Biochemist: The target is the ribosome assembly RNA-binding protein YhbY from Bacillota: MITGKQRAYLRKMAHQLEPIFQIGKEGVTDAFIDGLNKALTKREILKVHILETAMLDTRDTCNYVAERLGAEPVQAIGNKFIIYRKSDEEKYRKIELPRK

The starting nanobody, numbered sequentially like the target, is: QVQLQESGGGLVQAGGSLRLSCAASGSGFTILGMGWYRQAPGKEREQVAGIFDDGTIRYADSVKGRFTISRDNDTVYLQMNSLKPEDTAVYYCAAFTTAVSQPHLIRRYWGQGTQVTVSS

Folding the sequences together gives this model.
């Protein structure tokens, strides 16, 4: 689990990120989870956009997706959320969290 | 619509074991996953373990190798071995669900919590 200090650091880093995944009316599908899993391994942090037509609760959706992926929920505001997972592949590890 | 009832908490000495249980009840819902969270005084609630309907199991790093989550239908269990004083917290069962009438709307429901106290 990351600390509140580490989560704040990730929020600042992710402020300018563009969403690269979207959740539409199909909701959170297995294919979506698979895509996120692969992207997290390479990017470690990413932003997801929940389309208005999905009619989902952003916080509960973020927490579900993060927990299913073994990722950390970083932020869930409006119709977007951010998740983080340290890559298991050293070549993709680029994010260095502040100490506790 | 969904009610979660925890049991199995208590006082135990360091190195000891406890087994938590949580039963989900109600109608008109589908469970996507169940899990355990904990909250120590003055700290944020944190995930301990989760088990999802596709067989995925997740553990917090601090409990890996000591805790085991399992599920039988709508009941989830947490076997806690080699307990440490830092495991002292209120443990909450949680379930991610959708209503049968709204199968894409994910909601998280919480139990009332059960106290686990590990003395040194």

Structural biologist: Every structure and effect on binding here is a prediction model's best guess, not a measurement.

Biochemist: The first step is R58L, in the nanobody's CDR2. Is the variant predicted to bind more strongly than the starting design, or more weakly?

Structural biologist: Far more weakly. R58 hydrogen-bonds to the backbone of target R68 and rests against L69 and G70, where a helix ends. Leucine's side chain cannot donate that bond, which may be why the variant has no reliable placement.

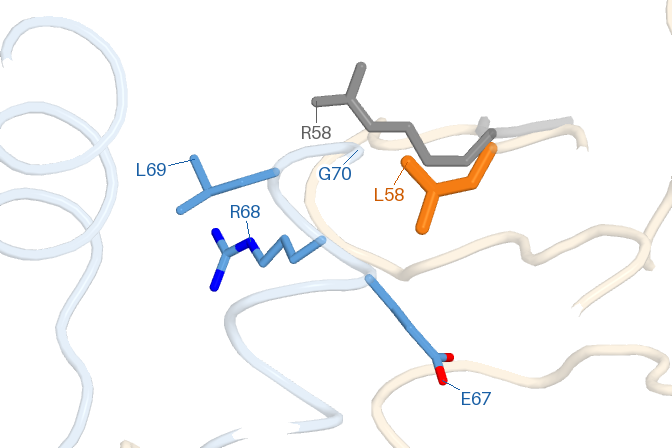
R58L near target R68, L69 and G70, with the old side chain gray, the new one orange and target residues blue. In every panel, a dashed line is a polar contact in that particular model; some don't hold up in repeat predictions, and the text doesn't count them.

Biochemist: If we make R108L in CDR3, do we lose affinity?

Structural biologist: Yes, predicted affinity falls steeply. R108 lies along the target helix, touching N63 and making a backbone hydrogen bond to D60 and a salt bridge with E67. Leucine removes the charge, and the binding mode becomes uncertain.

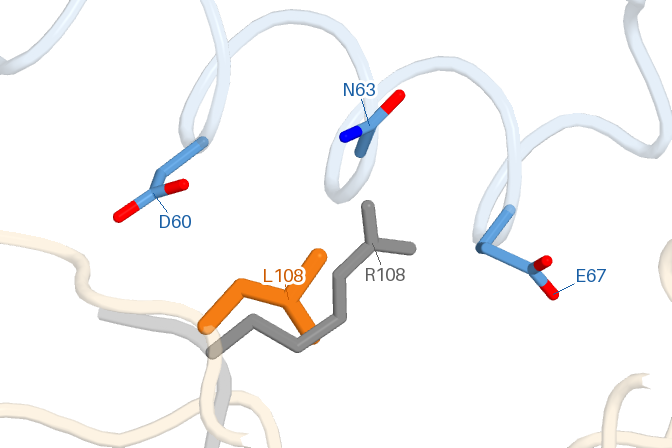
R108L near target D60, N63 and E67.

Biochemist: Is binding diminished with R108W?

Structural biologist: Yes, greatly, in the prediction. Again no convincing complex emerges. Tryptophan offers plenty of surface but no charge to pair with target E67, so bulk seems a poor substitute.

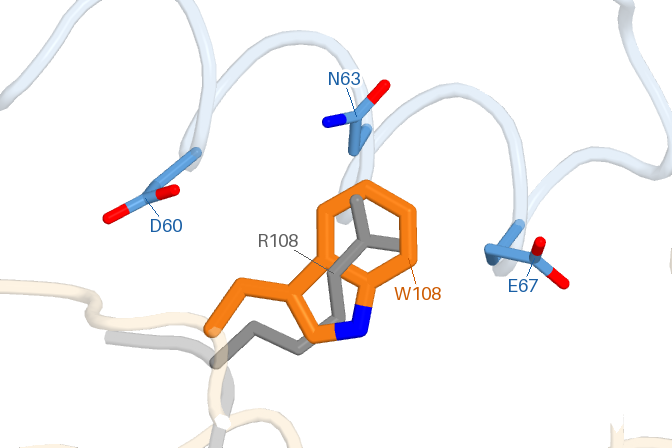
R108W near target D60, N63 and E67.

Biochemist: Do T56I in CDR2, with F96Y and Q102H in CDR3, do anything to binding?

Structural biologist: Yes, they strengthen predicted binding, and all three carry forward. Y96 keeps phenylalanine's contacts with target N63, Y64 and E67 and adds a hydrogen bond to E67. Position 56 still only grazes target R68, and 102 makes no lasting contact, while nanobody H104 gains contact with target G27. The new hydroxyl is a plausible explanation, but these mutations share the credit.

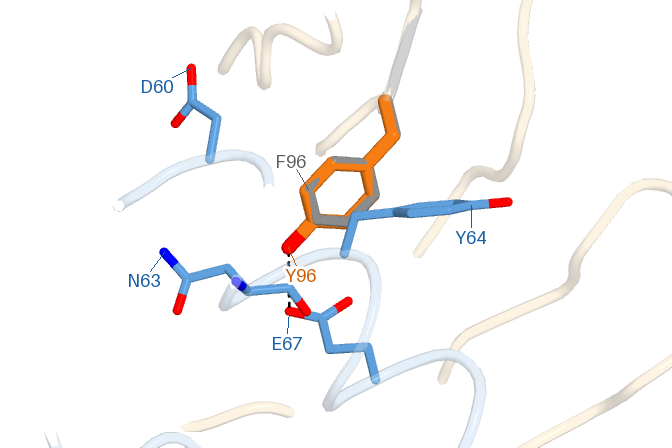
F96Y near target N63, Y64 and E67.

Biochemist: Does L32P in CDR1 give a stronger or weaker binder than the best design so far?

Structural biologist: A much weaker one, as modelled. Proline still meets target Y64, as leucine does, but the salt bridge from nanobody R107 to target D57 disappears. Proline's rigid backbone may disturb the neighbouring loops.

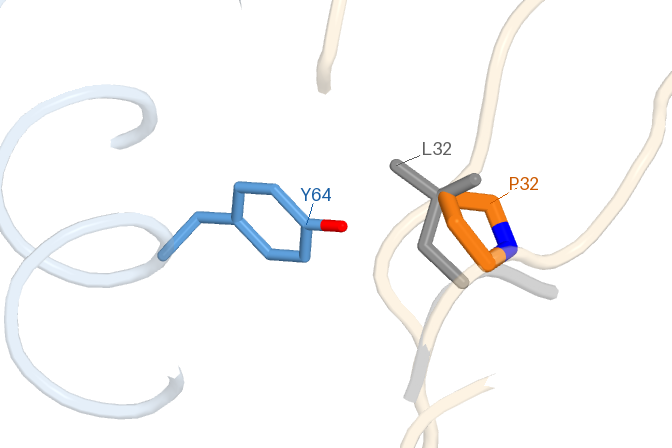
L32P near target Y64.

Biochemist: Does F52S in CDR2 cost affinity?

Structural biologist: Yes, the computed loss is large. The F52 ring lies against target Y64, E67 and R68. Small, polar serine probably leaves that helix face uncovered, and the model cannot dock the variant convincingly.

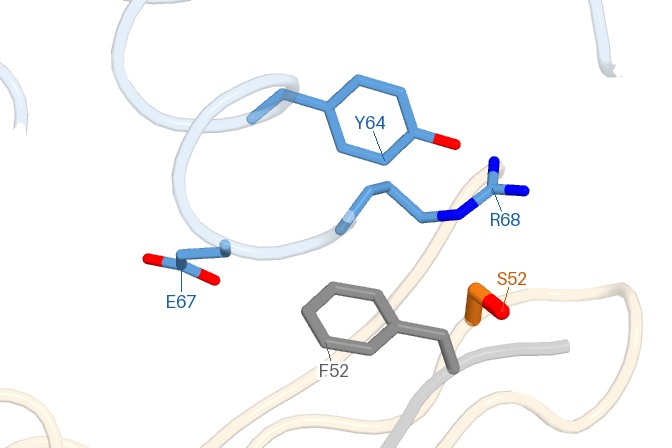
F52S near target Y64, E67 and R68.

Biochemist: Is binding diminished by D54W and R58V in CDR2, plus I106Y in CDR3?

Structural biologist: Yes, predicted binding drops sharply, and the nanobody sits differently. Gone are D54's salt bridge and R58's hydrogen bond to target R68, and I106's contacts with target V28 and Y64. Instead, W54 meets target I20, A39, K42 and R43, V58 brushes F21, and Y106 lies against L17, E18 and I20, hydrogen-bonding to the E18 backbone. The new contacts apparently cannot replace the old, though no single mutation can be blamed.

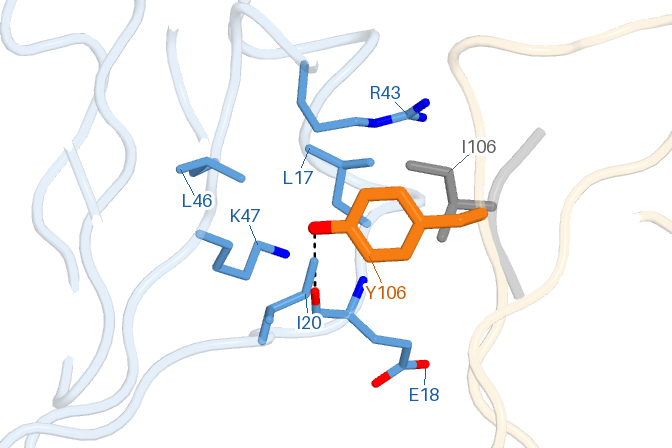
I106Y near target L17, E18 and I20, with the two binders superimposed.

Biochemist: Does F52L have any effect?

Structural biologist: Yes, it greatly weakens modelled binding. Leucine keeps target E67 and R68 but loses Y64. Although nanobody I56 now leans on R68, the framework suffers: Y37 loses its hydrogen bond to target E67, Q47 its contact with E67, and E46 its contact with M1. Together with serine, this suggests that position 52 needs the ring's size and shape, beyond mere hydrophobicity.

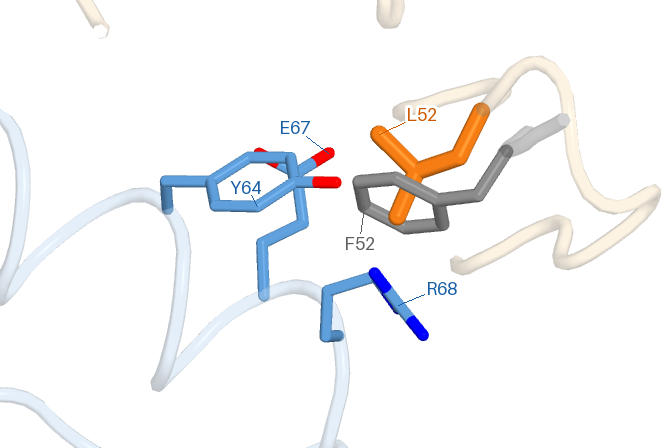
F52L near target Y64, E67 and R68.

Biochemist: Which describes the R58E variant, a stronger binder or a weaker one?

Structural biologist: Far weaker, by prediction, with no trustworthy docking. Like leucine, glutamate cannot replace arginine's hydrogen bond to the target R68 backbone. Negative charge probably also suits the carbonyls at a helix's C-terminal end poorly.

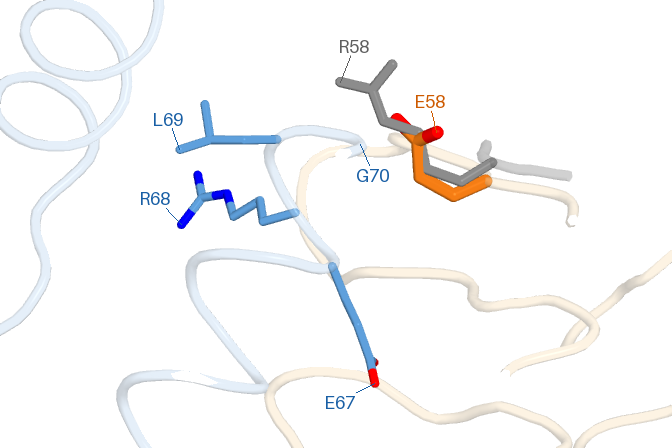
R58E near target R68, L69 and G70.

Biochemist: If we combine L32T, R107N and R108H, do we lose affinity?

Structural biologist: Yes, expected affinity falls heavily, and the complex is unresolved. These mutations alter L32's contact with target Y64 and remove the arginines that pair with target D57 and D60, from 107, and E67, from 108. Their effects cannot be separated here.

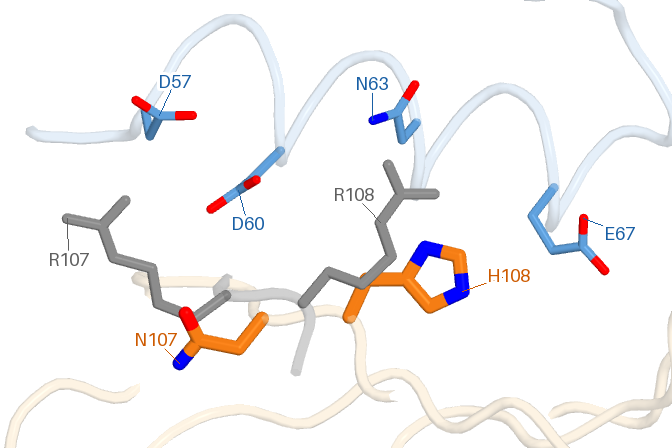
R107N and R108H near target D57, D60, N63 and E67.

Biochemist: Is binding diminished in the L32E variant?

Structural biologist: Yes, severely, the model suggests, and it finds no dependable arrangement. Glutamate puts a charge where leucine meets the ring of target Y64. Since proline also fares badly, both nonpolar character and shape seem to matter.

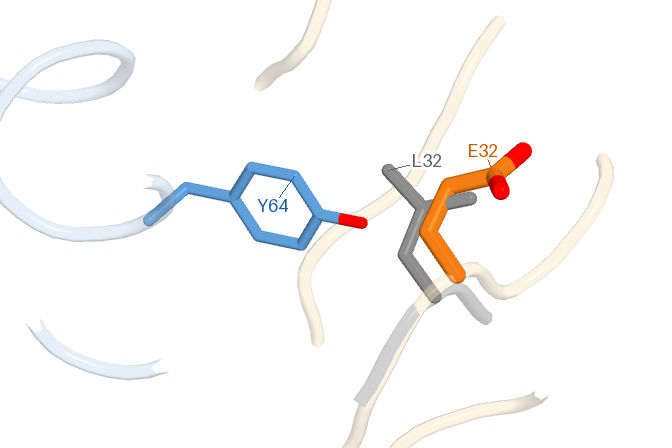
L32E near target Y64.

Biochemist: Does R108H by itself do anything?

Structural biologist: Yes, it weakens predicted binding drastically, leaving the placement uncertain. Histidine is shorter than arginine and mostly neutral. Like leucine and tryptophan, it probably cannot sustain the salt bridge to target E67.

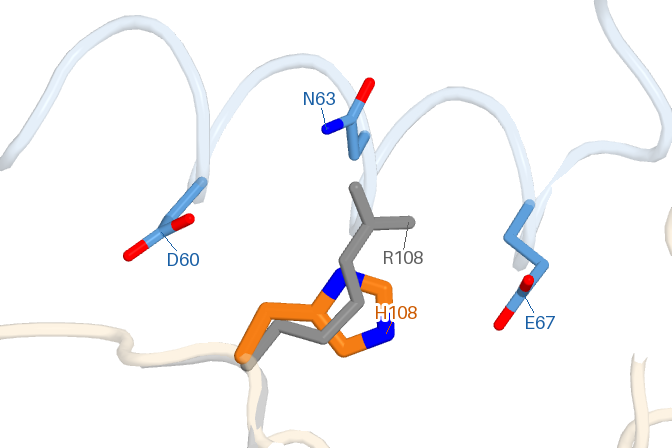
R108H near target D60, N63 and E67.

Biochemist: Is R107L, in CDR3, stronger or weaker than the best design so far?

Structural biologist: Stronger in the prediction, so it is kept. Leucine stays against D57, in a target loop, but gives up arginine's salt bridges to D57 and D60. The contacts don't explain the gain, though exposed salt bridges often contribute little because water competes for the charges.

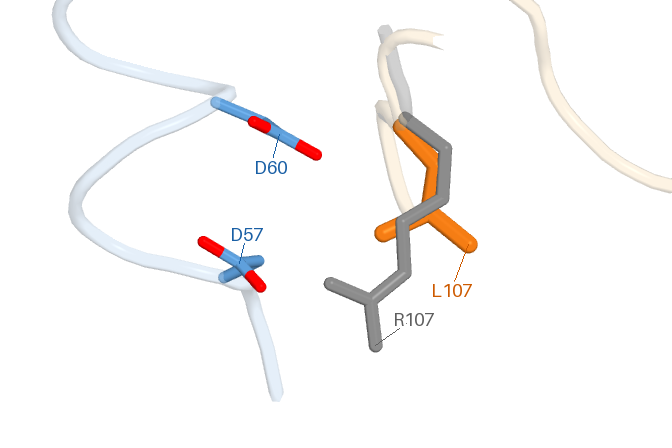
R107L near target D57 and D60.

Biochemist: If we make T98V in CDR3, does affinity drop?

Structural biologist: No, predicted affinity is about the same, and T98 stays. The side chains are similar in shape, and neither makes steady contact with the target.

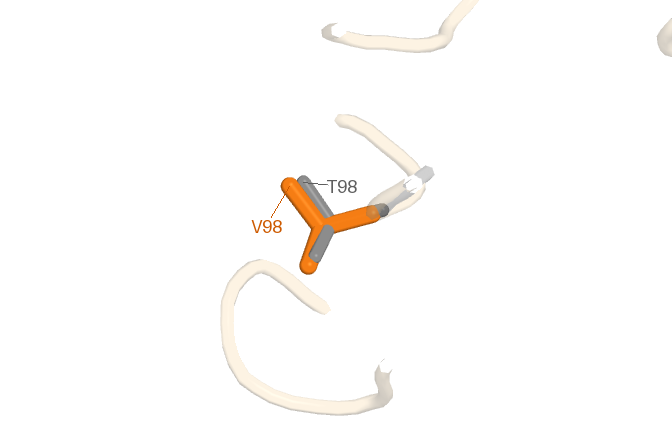
T98V, with no target residue close enough to draw.

Biochemist: Is binding diminished with F52Q, I106V and R108N together?

Structural biologist: Yes, computed binding is far poorer, with no credible complex. The variant loses the ring against target Y64, E67 and R68, shortens the side chain against V28 and Y64, and removes the charge facing E67. Positions 52 and 108 are each sensitive alone, so this says little about valine at 106.

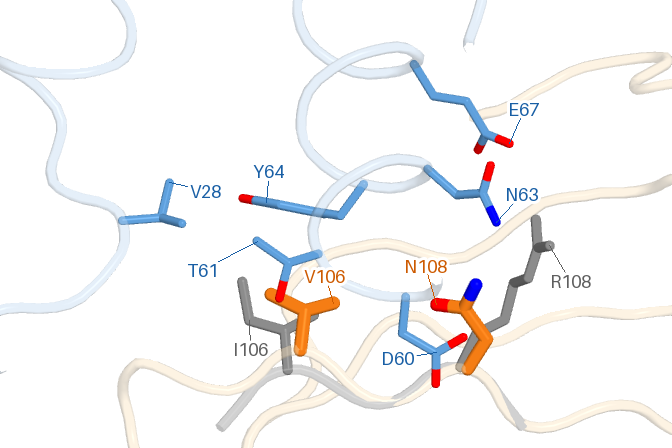
I106V and R108N near target V28, D60, Y64 and E67, with the binders superimposed.

Biochemist: Do R58K, Y96R and L105P together change binding?

Structural biologist: Yes, they greatly weaken it in the model, which cannot settle on a placement. Lysine keeps the charge near the target R68 backbone but has less reach. Arginine replaces the ring against target N63, Y64 and E67, and proline constrains CDR3 where L105 meets target L56 and D57. Any of these could be responsible.

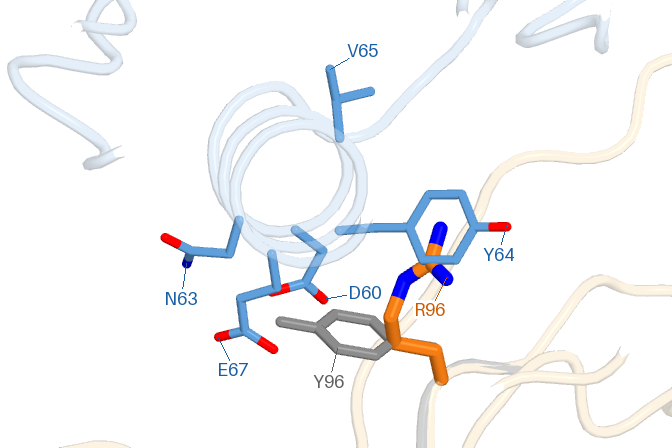
Y96R near target N63, Y64 and E67, with the binders superimposed.

Biochemist: With Y96F, H102E and L107R, is the binder stronger or weaker?

Structural biologist: Much weaker, as predicted. F96 keeps the ring contacts but lacks the hydrogen bond to target E67, R107 only skims target D57 and D60, and 102 still makes no steady contact. Nanobody Q47 gains a hydrogen bond to E67, but E44 loses its salt bridge to target R7, and L105 its contact with D57. Undoing two retained mutations may explain the drop, though glutamate at 102 could contribute.

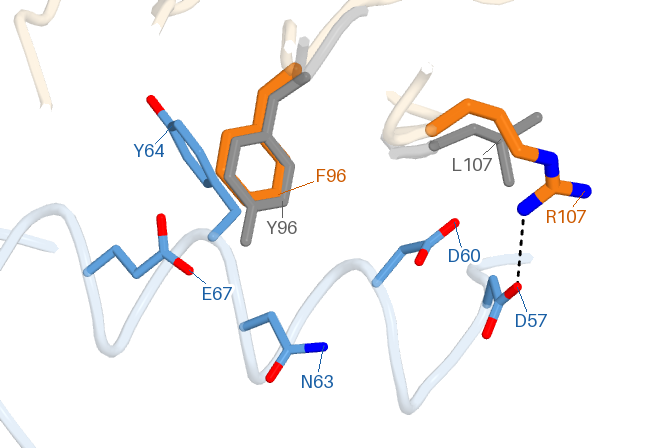
Y96F and L107R near target D57, D60, Y64 and E67.

Biochemist: Do we lose affinity with V100Y in CDR3?

Structural biologist: No, modelled affinity is essentially unchanged, so V100 remains. Neither residue consistently touches the target, which probably explains why the extra bulk is tolerated.

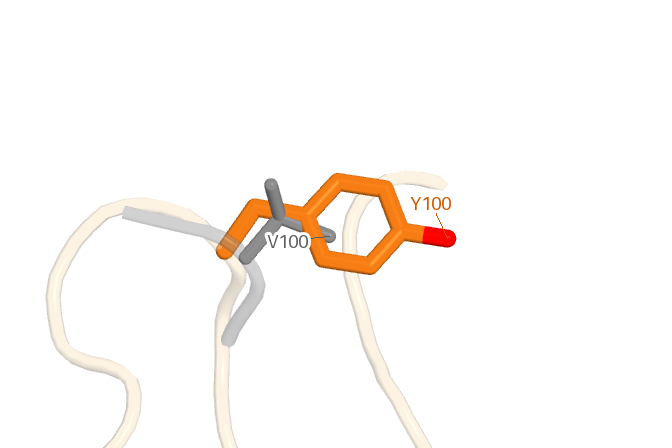
V100Y, with no target residue close enough to draw.

Biochemist: Is binding diminished by G33A in CDR1?

Structural biologist: No, predicted binding is enhanced, and the mutation is kept. Glycine has no steady target contact, whereas alanine's methyl just reaches target Y64. It may fill a small gap or steady the backbone beside nanobody L32.

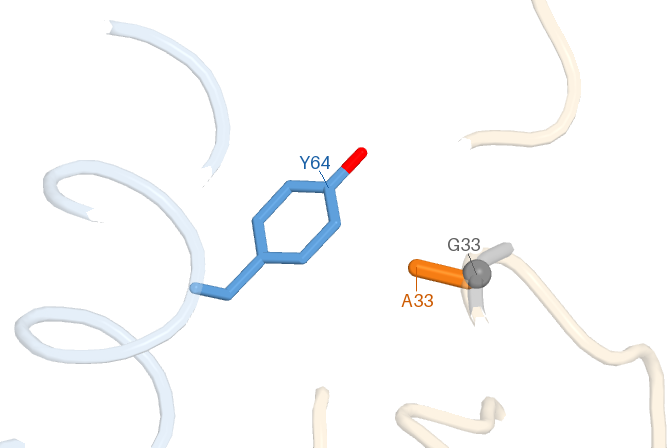
G33A near target Y64.

Biochemist: Which design is best overall?

Structural biologist: The one carrying G33A, T56I, F96Y, Q102H and R107L. It is predicted to bind far better than the start, with a confidently modelled interface: QVQLQESGGGLVQAGGSLRLSCAASGSGFTILAMGWYRQAPGKEREQVAGIFDDGIIRYADSVKGRFTISRDNDTVYLQMNSLKPEDTAVYYCAAYTTAVSHPHLILRYWGQGTQVTVSS

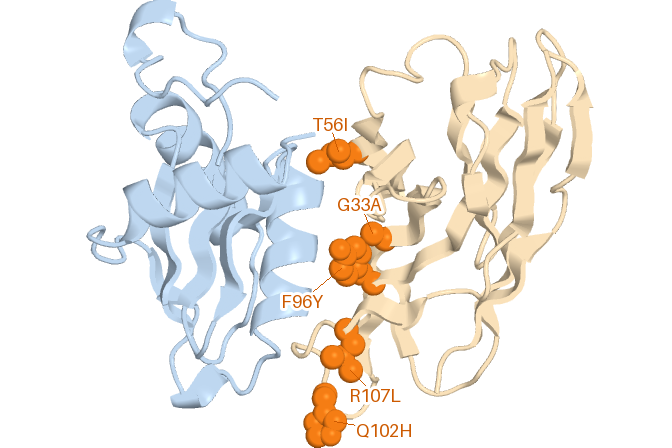
The whole final complex, with the target pale blue, the binder pale orange and side chains that differ from the start as orange spheres.

Biochemist: What does this target want from a binder?

Structural biologist: The predictions favor covering the target helix from D60 to L69. Its Y64 takes nonpolar and aromatic partners: the nanobody's L32, F52, Y96 and I106, with A33 at the margin. Target E67 takes a positive charge from R108 and hydrogen bonds from Y37 and Y96. Target R68 pairs with nanobody D54 and offers its backbone to R58.

At the edge, nanobody H104 hydrogen-bonds to the target E26 backbone, and L105 and L107 lie against the loop at target L56 and D57, with leucine favored over arginine at 107. Nanobody positions 98 and 100 seem more forgiving. The predictions argue against replacing R58 or R108, shrinking F52, or putting proline or negative charge at 32.